# Design review: a minibinder for a phosphotransferase IIB component

The target was the oligo-beta-mannoside-specific phosphotransferase enzyme IIB component from Eubacteriales.

Target sequence: MARKVKMMVLCASGMSSGLVVDSIIRHAGEYGVEADVHCSPSLRYRELDYNGLDIILIAPQVKSSTGDIMEYVKSLGLDIPYMNIPMREYGLVKGGEILKEALDVLDHYQE

Starting binder sequence: SQIRTLKRATKIAEKAVEALENGDEKRAEKLAKKIKKLVKKLEPEARRELSSLLREFAGATTLADKLEEAEMIKYEAIFHLKFAEKMAAIAAHQ

Here is the predicted structure of the unmutated complex.
Amino acid sequence: MARKVKMMVLCASGMSSGLVVDSIIRHAGEYGVEADVHCSPSLRYRELDYNGLDIILIAPQVKSSTGDIMEYVKSLGLDIPYMNIPMREYGLVKGGEILKEALDVLDHYQE
Amino acid sequence: SQIRTLKRATKIAEKAVEALENGDEKRAEKLAKKIKKLVKKLEPEARRELSSLLREFAGATTLADKLEEAEMIKYEAIFHLKFAEKMAAIAAHQ
């Protein structure tokens, strides 16, 4: 039975972040995961729906906004782990490595 | 074209990283200025993101911080190159 994981990638903007989303989805089977992944612009983080997310992935271009974003999410009463995507993995579009690290964060978050 | 410009920016960023690994900050600064000129030719998304990193590079005060910013410039350029290549492949399918 596949593990279902819902993830949001917060990005600077534009269509280029779709490369990372597609790469994560392509590698999900390697980890026994059914991945529900989408990207959203971090500039509009106060307008996004965070309900049901297992983890938030923060693109390296918007890393400096992590504190503000996660404080806002916490203010909504939500307790969601996050990961800052390393620039190397983002730039090389290493969706498998990103997913593995995201799963490690999620696994350790509850324990 | 975006692809040709991004290939050049990537190669220059690789040289800037190499210069900093050898402790040559002045060479890296000259190379960053060349990247800055190339970035002006890029489409808005890539131009905005690379310009921000070039600003961080210029503001970095230690060799280690400059090296980190140069590596980020390199990977950002690679990312946009991959995107531009994908978009060109899609257009060629037409």
């Amino acid at each position: 039975m596949a593990r279902k994981v819902k993830m949001m990638v917060l990005c600077a903007s534009g269509m280029s972040s779709g490369l990372v989303v597609d790469s994560i989805i392509r590698h999900a089977g390697e980890y026994g995961v059914e991945a529900d992944v989408h990207c959203s612009p971090s500039l509009r983080y106060r307008e996004l729906d965070y309900n049901g997310l297992d983890i938030i992935l923060i693109a390296p271009q918007v890393k400096s906004s992590t504190g503000d974003i996660m404080e806002y999410v916490k203010s909504l009463g939500l307790d969601i782990p996050y990961m800052n995507i390393p620039m190397r993995e983002y730039g090389l579009v290493k969706g498998g490595e990103i997913l593995k690290e995201a799963l490690d964060v999620l696994d350790h978050y509850q324990e | 074209s975006q692809i040709r410009t991004l290939k050049r920016a990537t190669k220059i960023a690789e040289k800037a990283v190499e210069a900093l690994e050898n402790g040559d900050e002045k060479r890296a600064e000259k190379l960053a200025k060349k990247i800055k000129k190339l970035v002006k030719k890029l489409e808005p998304e890539a131009r905005r993101e690379l310009s921000s990193l070039l600003r961080e590079f210029a503001g970095a005060t230690t060799l280690a911080d400059k090296l980190e910013e140069a590596e980020m410039i390199k990977y950002e350029a690679i990312f946009h190159l991959k995107f531009a290549e994908k978009m060109a492949a899609i257009a060629a399918h037409q």

All structures and effects on binding described here were computed from a model of the interface, and none was measured.

## Round 1: Y75->Q/I78->M

Y75->Q/I78->M was classified as strongly affinity-reducing in the prediction, so the starting design remained the baseline. On binder helix 4, Y75 had rested against target M87, R88 and L92, with I78 also touching L92. The variant could not be placed reliably on the target. Losing the aromatic ring may have mattered, but the two edits were not separated.

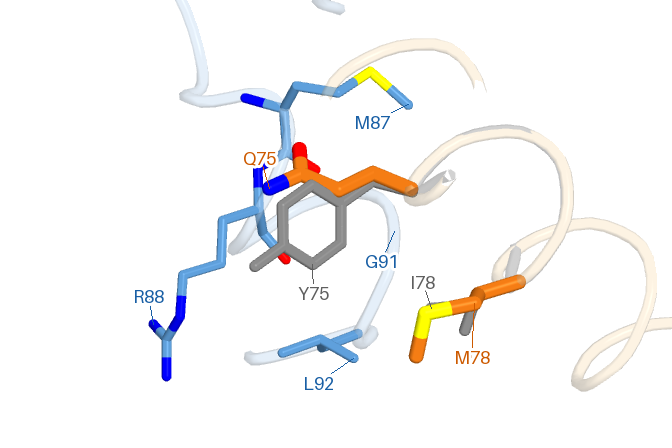
Y75->Q/I78->M laid onto the baseline pose near target M87, R88 and L92, with old side chains gray, new ones orange and target residues blue. Each close-up shows one of several predicted models, with close polar atoms joined by dashes; the text counts only contacts that most of the models share.

## Round 2: K40->S/K82->F

As far as predicted binding went, K40->S/K82->F was highly detrimental and was dropped. K40, on binder helix 2, had no consistent contact with the target, whereas K82, on helix 4, had touched target L92. No dependable binding pose remained. Its place at the interface made K82->F the likelier cause, though this pair alone could not establish that.

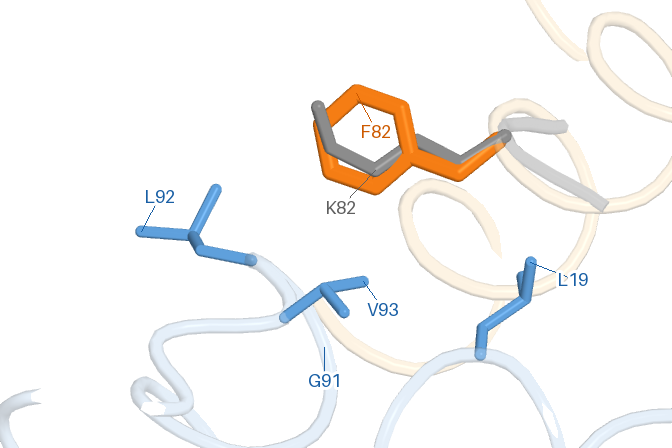
K82->F beside target L19, G91, L92 and V93.

## Round 3: E45->T

The sequence containing E45->T was predicted to bind far more loosely and was not kept. On binder helix 3, E45 had lain against target G14 and hydrogen-bonded to S16. Threonine only grazed target S13 and G14, and binder R48 lost its hydrogen bond to S13. The short, branched side chain probably lacked the reach to replace glutamate as a hydrogen-bond acceptor.

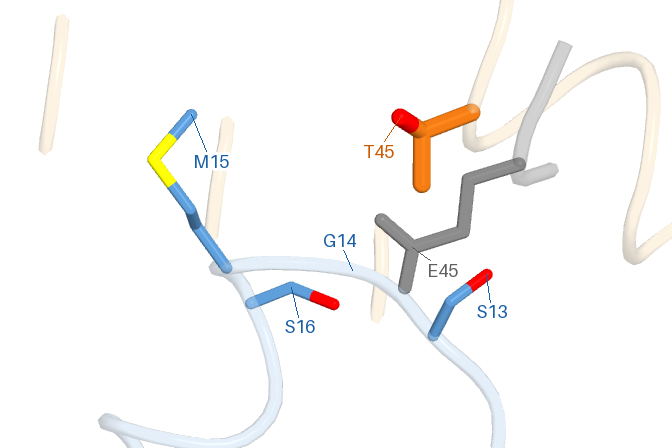
E45->T beside target S13, G14, M15 and S16.

## Round 4: E49->L/Y75->I

With E49->L/Y75->I applied, contact with the target was expected to weaken sharply, and the baseline stood. Binder E49, on helix 3, had leaned on target Q61, but leucine only brushed Q61 and A12. I75 still met target M87 and R88, while trading L92 for G91. A new salt bridge from binder E71 to target R88 did not compensate. Either edit could have driven the loss.

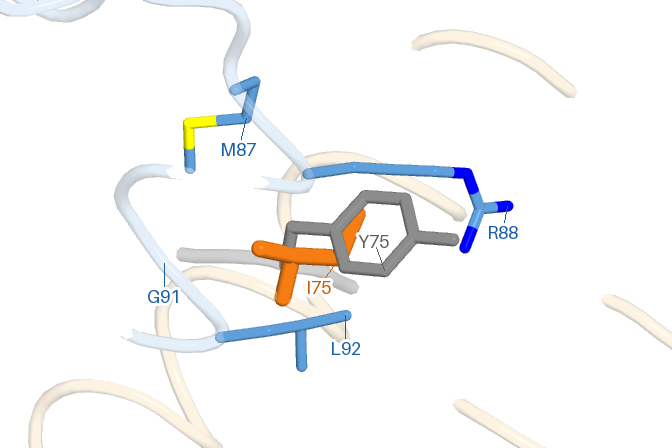
Y75->I with target M87, R88, G91 and L92.

## Round 5: K82->W

Put simply, K82->W made the modelled binder stick much less tightly, and it was discarded. Lysine had lain against target L92, while the tryptophan variant had no credible docked position. A flexible lysine can touch a leucine with its carbon chain and leave its charge in water, an arrangement that a bulky, rigid ring probably could not reproduce.

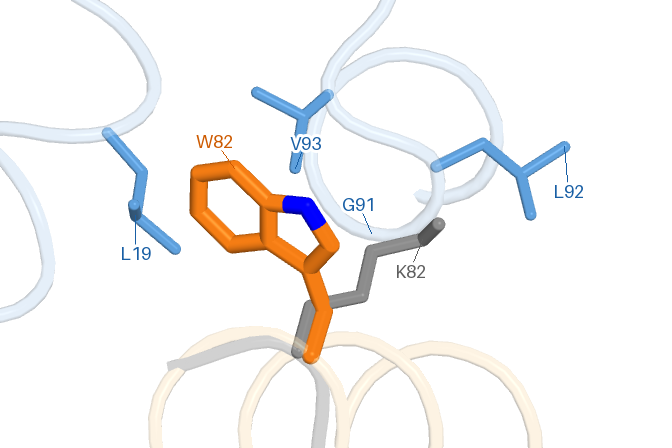
K82->W laid onto the baseline pose near target L19, G91, L92 and V93.

## Round 6: F79->L/K86->I

The computed classification for F79->L/K86->I was affinity-reducing, and neither helix 4 edit was retained. Binder F79 had spanned target S16, L19, V20, Y90, G91 and V93, but leucine reached only S16 and Y90. I86 still touched target L19 but could not form lysine's salt bridge to D22. Elsewhere, binder K82 gained contact with target V93, and binder R48 lost its bond to S13. Both thinner packing and the missing charge plausibly contributed.

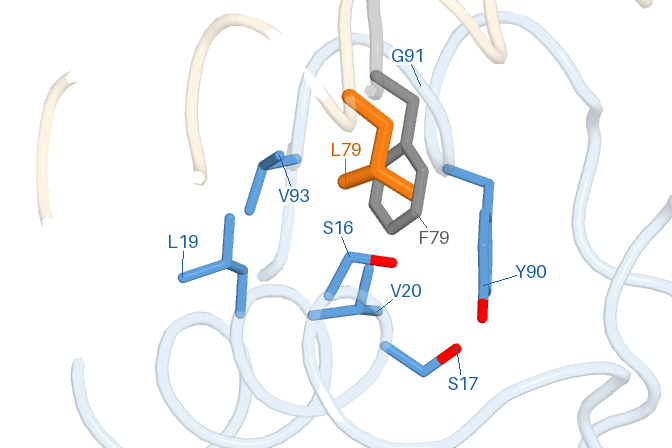
F79->L among target S16, L19, V20, Y90, G91 and V93.

## Round 7: K82->F

For predicted binding, K82->F alone was severely detrimental, leaving the baseline unchanged. Replacing the lysine that touched target L92 again left the complex without a trustworthy pose. This edit was therefore enough to produce a loss like that of round 2 without K40->S. Together with the tryptophan result, it suggested that position 82 tolerated aromatic bulk poorly.

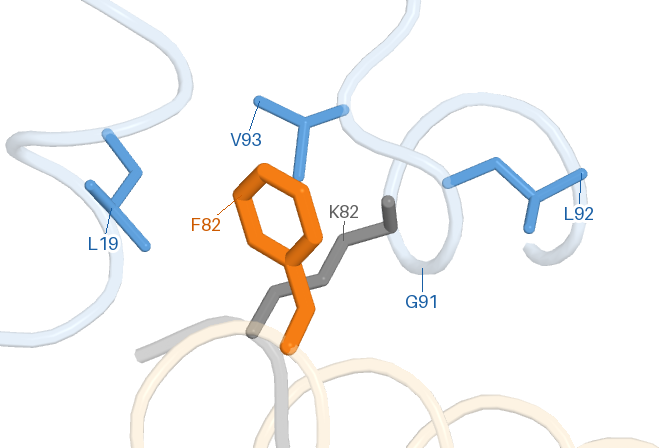
K82->F with target L19, G91, L92 and V93.

## Round 8: R48->L/K82->N

The sequence containing R48->L/K82->N bound more loosely in the model and was set aside. On binder helix 3, leucine lost arginine's hydrogen bond to target S13 and found no lasting contact. N82 exchanged packing against target L92 for a hydrogen bond to the G91 backbone. Binder E45 and F79 also lost touch with target G14 and V20, respectively. The cost could not be assigned to either edit.

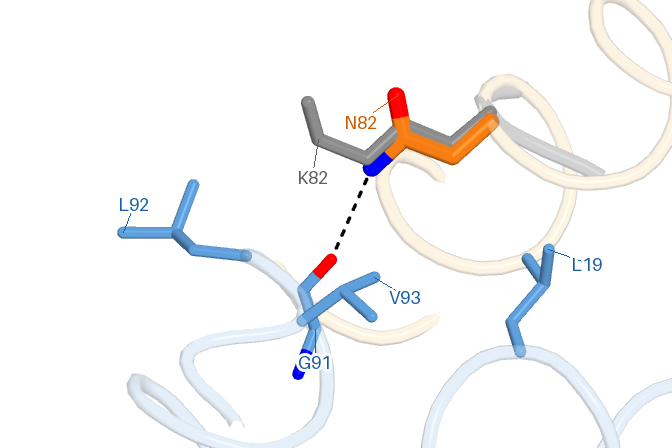
K82->N near target L19, G91, L92 and V93.

## Round 9: F83->L

When F83->L was applied, the predicted hold on the target weakened greatly, so the edit was rejected. On binder helix 4, F83 had covered target M15, S16 and L19, and leucine no longer reached S16. Binder E45 gained a hydrogen bond to target S13 but left G14, while binder R48 and F79 lost their links to target S13 and V20, respectively. A broad ring here appeared to help seat the surrounding interface.

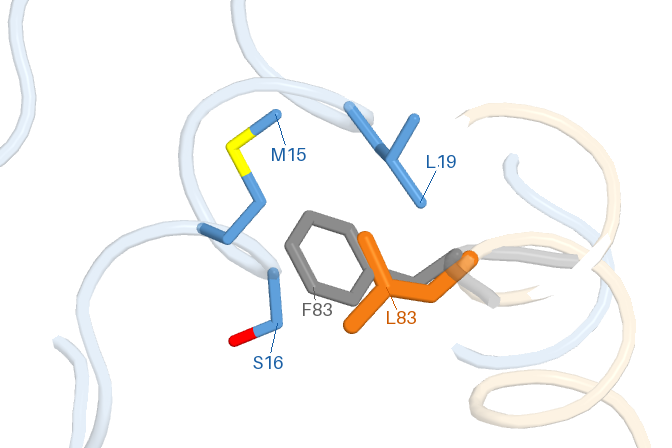
F83->L beside target M15, S16 and L19.

## Round 10: Y75->R/K86->R

In short, Y75->R/K86->R was predicted to make the binder stick far less tightly, and it was not carried forward. Binder Y75 had contacted target M87, R88 and L92, and binder K86 had met target L19 and D22. The variant's placement was too uncertain to read new contacts. Since position 86 kept its charge, suspicion fell on replacing the tyrosine with a positive residue near target R88, although that edit was not isolated.

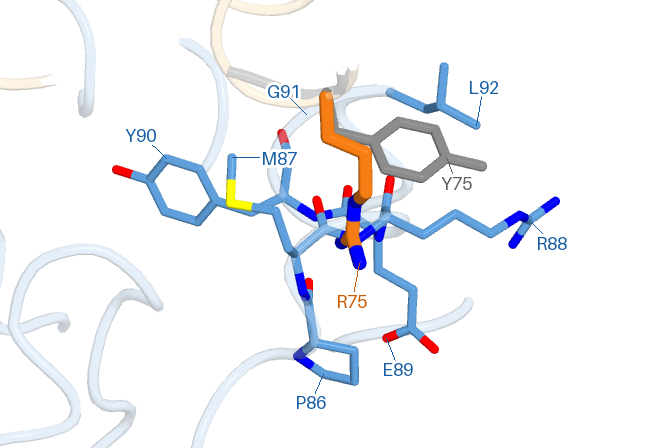
Y75->R laid onto the baseline pose beside target P86 through L92.

## Round 11: F79->L/F83->Y

F79->L/F83->Y was classified as roughly affinity-neutral in the prediction and did not replace the baseline. L79 retained target S16, Y90 and G91 but lost L19, V20 and V93, while Y83 preserved the contacts with M15, S16 and L19. Binder E45 shifted from target G14 to S13 and M15, hydrogen-bonding to S13 as binder R48 let go of it. Tyrosine may have offset the smaller leucine, or F79->L may simply have cost little.

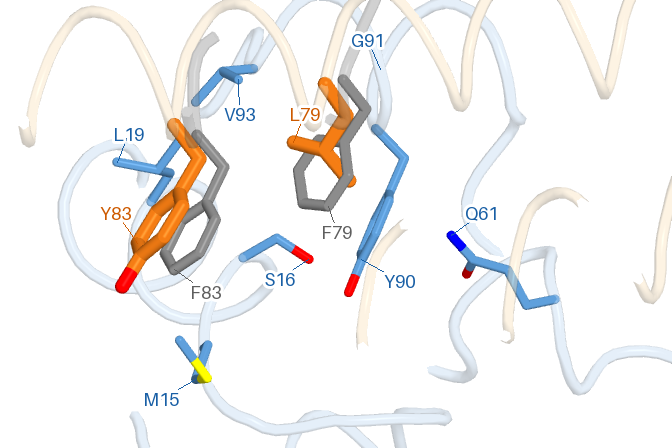
F79->L/F83->Y among target M15, S16, L19, Y90 and G91.

## Round 12: M72->L

Where computed binding was concerned, M72->L was detrimental, and methionine stayed. Both side chains at this helix 4 position touched target M87. The only contact lost was the hydrogen bond from binder R48 to target S13. That bond had also disappeared in the neutral round 11, so the contacts did not explain the decline well.

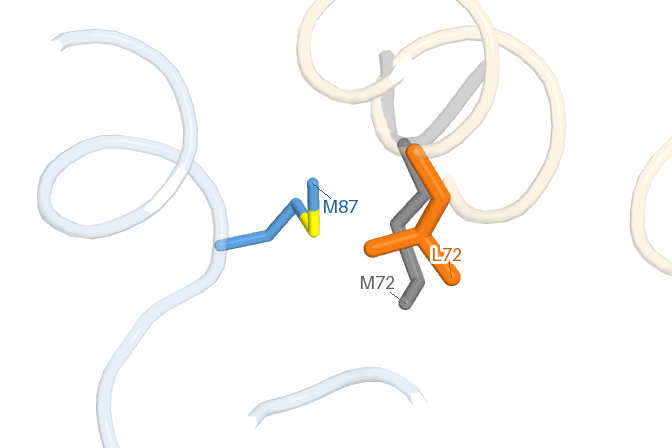
M72->L next to target M87.

## Round 13: E76->M/I78->D

The sequence containing E76->M/I78->D was expected to bind much more loosely and was dropped. On binder helix 4, E76 had hydrogen-bonded to target Q61 and touched both Q61 and M87, while I78 had met target L92. No convincing complex emerged. Placing a charged aspartate beside that leucine was a plausible penalty, but the pair did not reveal each edit's effect.

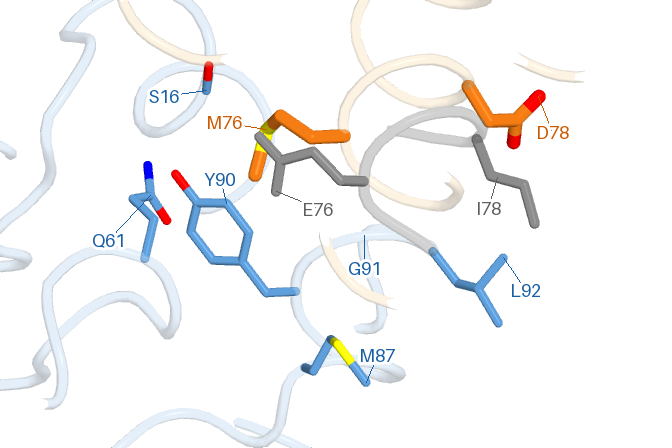
E76->M/I78->D with target Q61, M87, Y90 and L92.

## Round 14: K86->L

With K86->L in place, contact with the target was predicted to weaken substantially, and the baseline held. The salt bridge to target D22 vanished, and leucine only skimmed L19, against which lysine had packed. Binder R48 also lost its bond to target S13. Lysine's length and positive charge both seemed useful here.

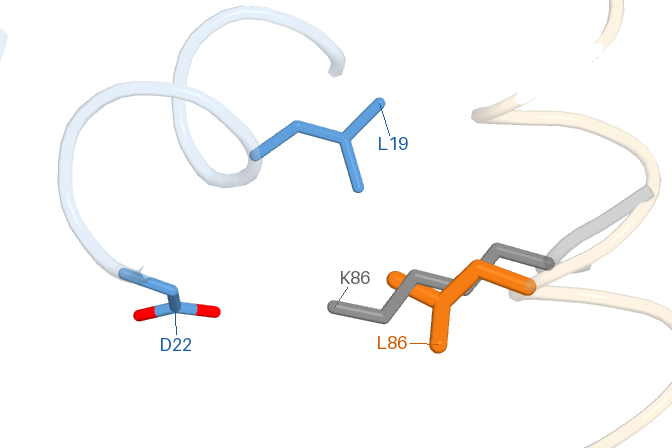
K86->L beside target L19 and D22.

## Round 15: E49->H/F79->W

Put plainly, E49->H/F79->W left the modelled binder sticking far less tightly, and it was not adopted. Binder E49 had touched target Q61, and F79 had sat between the target's S16 to V20 and Y90 to V93 stretches. The variant had no well-defined pose. Tryptophan may have been too large for that space, though histidine could also have contributed.

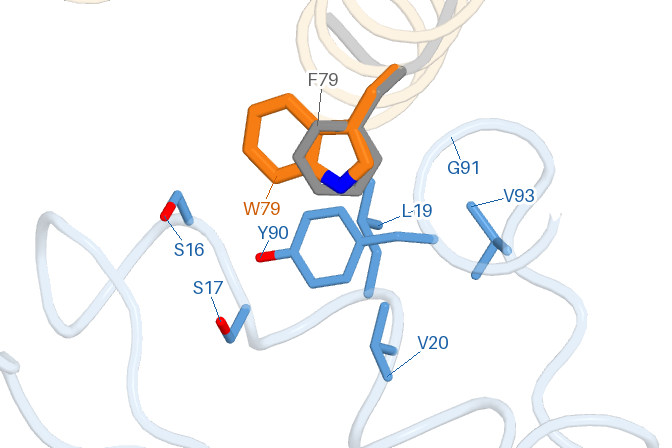
F79->W among target S16, L19, V20, Y90, G91 and V93.

## Round 16: Y75->N

The prediction classed Y75->N as strongly affinity-reducing, so tyrosine was retained. Without the ring that had lain across target M87, R88 and L92, the binder could not be positioned with confidence. This single edit isolated the importance of position 75. A small, polar asparagine presumably could not cover the same largely nonpolar surface.

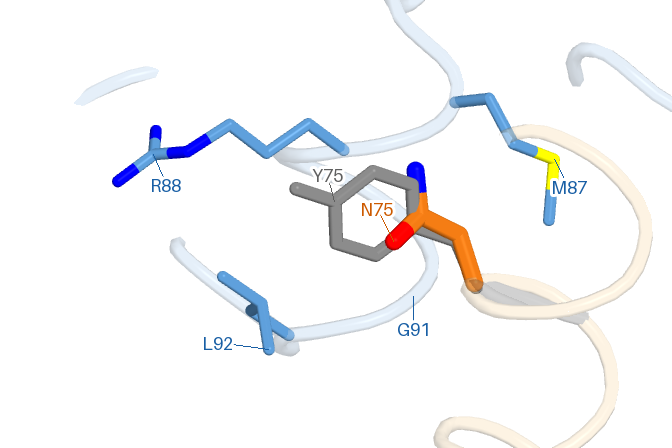
Y75->N laid onto the baseline pose near target M87, R88, G91 and L92.

## Round 17: E49->D/M72->D

As far as predicted binding went, E49->D/M72->D was highly beneficial, and it became the baseline. Like the residues they replaced, D49 touched target Q61 and D72 touched target M87. The visible change was at binder R48, which gained packing against target A12 and moved its hydrogen bond to the S13 backbone. Shorter side chains may have let helix 3 settle better against that loop, but neither edit could be credited alone.

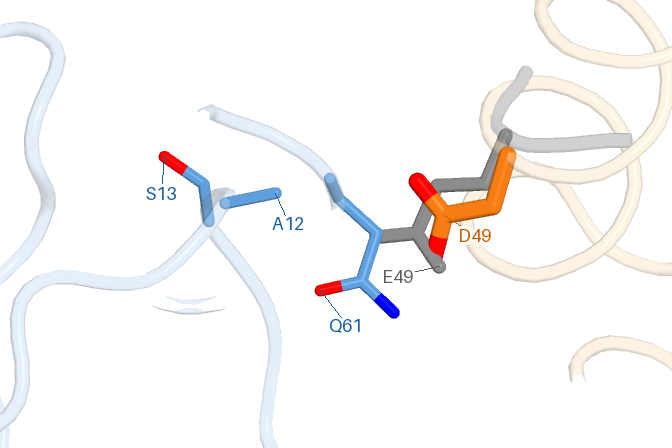
E49->D with target A12, S13 and Q61.

## Round 18: D72->M/Y75->A

The sequence containing D72->M/Y75->A was computed to bind far more loosely than the new baseline and was discarded. Binder D72 had touched target M87, and Y75 had covered M87, R88 and L92, but the variant yielded no reliable arrangement. Methionine at 72 had supported a pose in the starting design, so removing the ring was the likelier cause, although the reversion may have added to the loss.

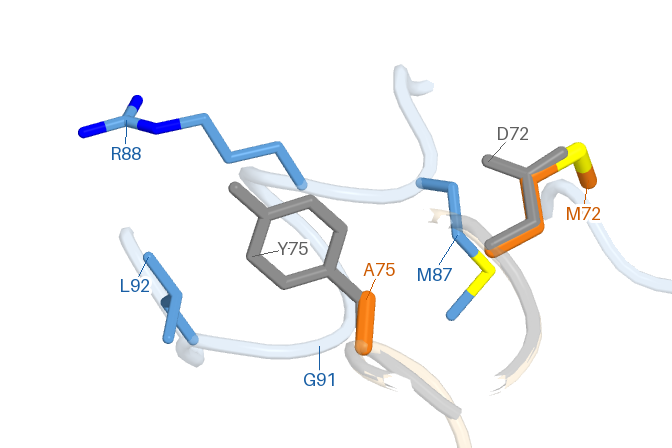
D72->M/Y75->A laid onto the baseline pose near target M87, R88, G91 and L92.

## Round 19: E76->M

When E76->M was applied, contact with the target was predicted to strengthen, and the edit joined the baseline. Methionine gave up glutamate's hydrogen bond to target Q61 but still lay against Q61 and M87. Binder D49 now hydrogen-bonded to Q61, and binder L53, on helix 3, reached M87. The gain plausibly came from giving M87 more nonpolar neighbours while Q61 kept a polar partner. This also pointed to I78->D as the problem in round 13, though the baseline had differed.

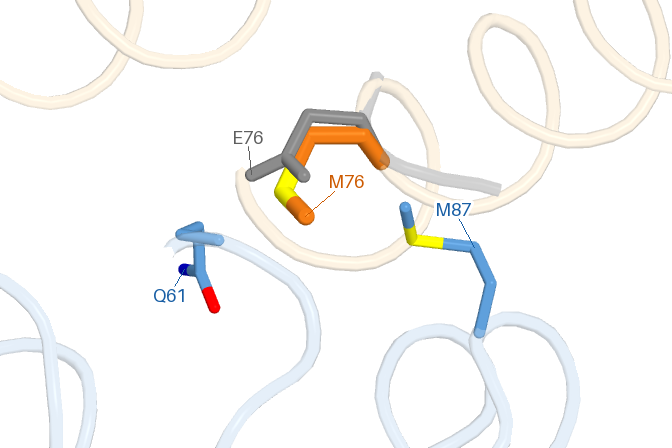
E76->M beside target Q61 and M87.

## The resulting design

The round 19 variant, carrying E49->D/M72->D/E76->M, ranked best overall. It stood far above the starting design, and its interface was predicted with confidence.

Final binder sequence: SQIRTLKRATKIAEKAVEALENGDEKRAEKLAKKIKKLVKKLEPEARRDLSSLLREFAGATTLADKLEEAEDIKYMAIFHLKFAEKMAAIAAHQ

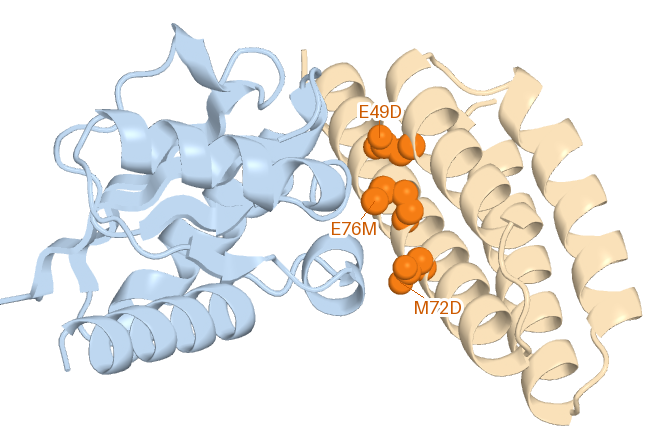
The whole final complex, with the target pale blue, the binder pale orange and the side chains of E49->D/M72->D/E76->M as orange spheres.

## What this target wants from a binder

The predictions favored an aromatic face on binder helix 4, with Y75 across target M87, R88 and L92, and F83 over target M15, S16 and L19. Between them, F79 bridged both target stretches, although leucine there was tolerated alongside tyrosine at 83. Around this core, they favored nonpolar I78 and flexible K82 against target L92, and long, positive K86 opposite target D22.

On helix 3, the preferred contacts were mostly polar: E45 bonding to target S16 and the backbone of M15 and S16, R48 to the S13 backbone, and D49 to Q61. Aspartates at 49 and 72 were favored as a pair, and with them in place, methionine was preferred at 76, beside target M87.

The predictions argued against replacing Y75, putting aromatic rings at 82, shortening E45 to threonine, or using leucine at 72, 83 or 86. Tryptophan at 79 and aspartate at 78 also looked best avoided, though each was seen only alongside another edit.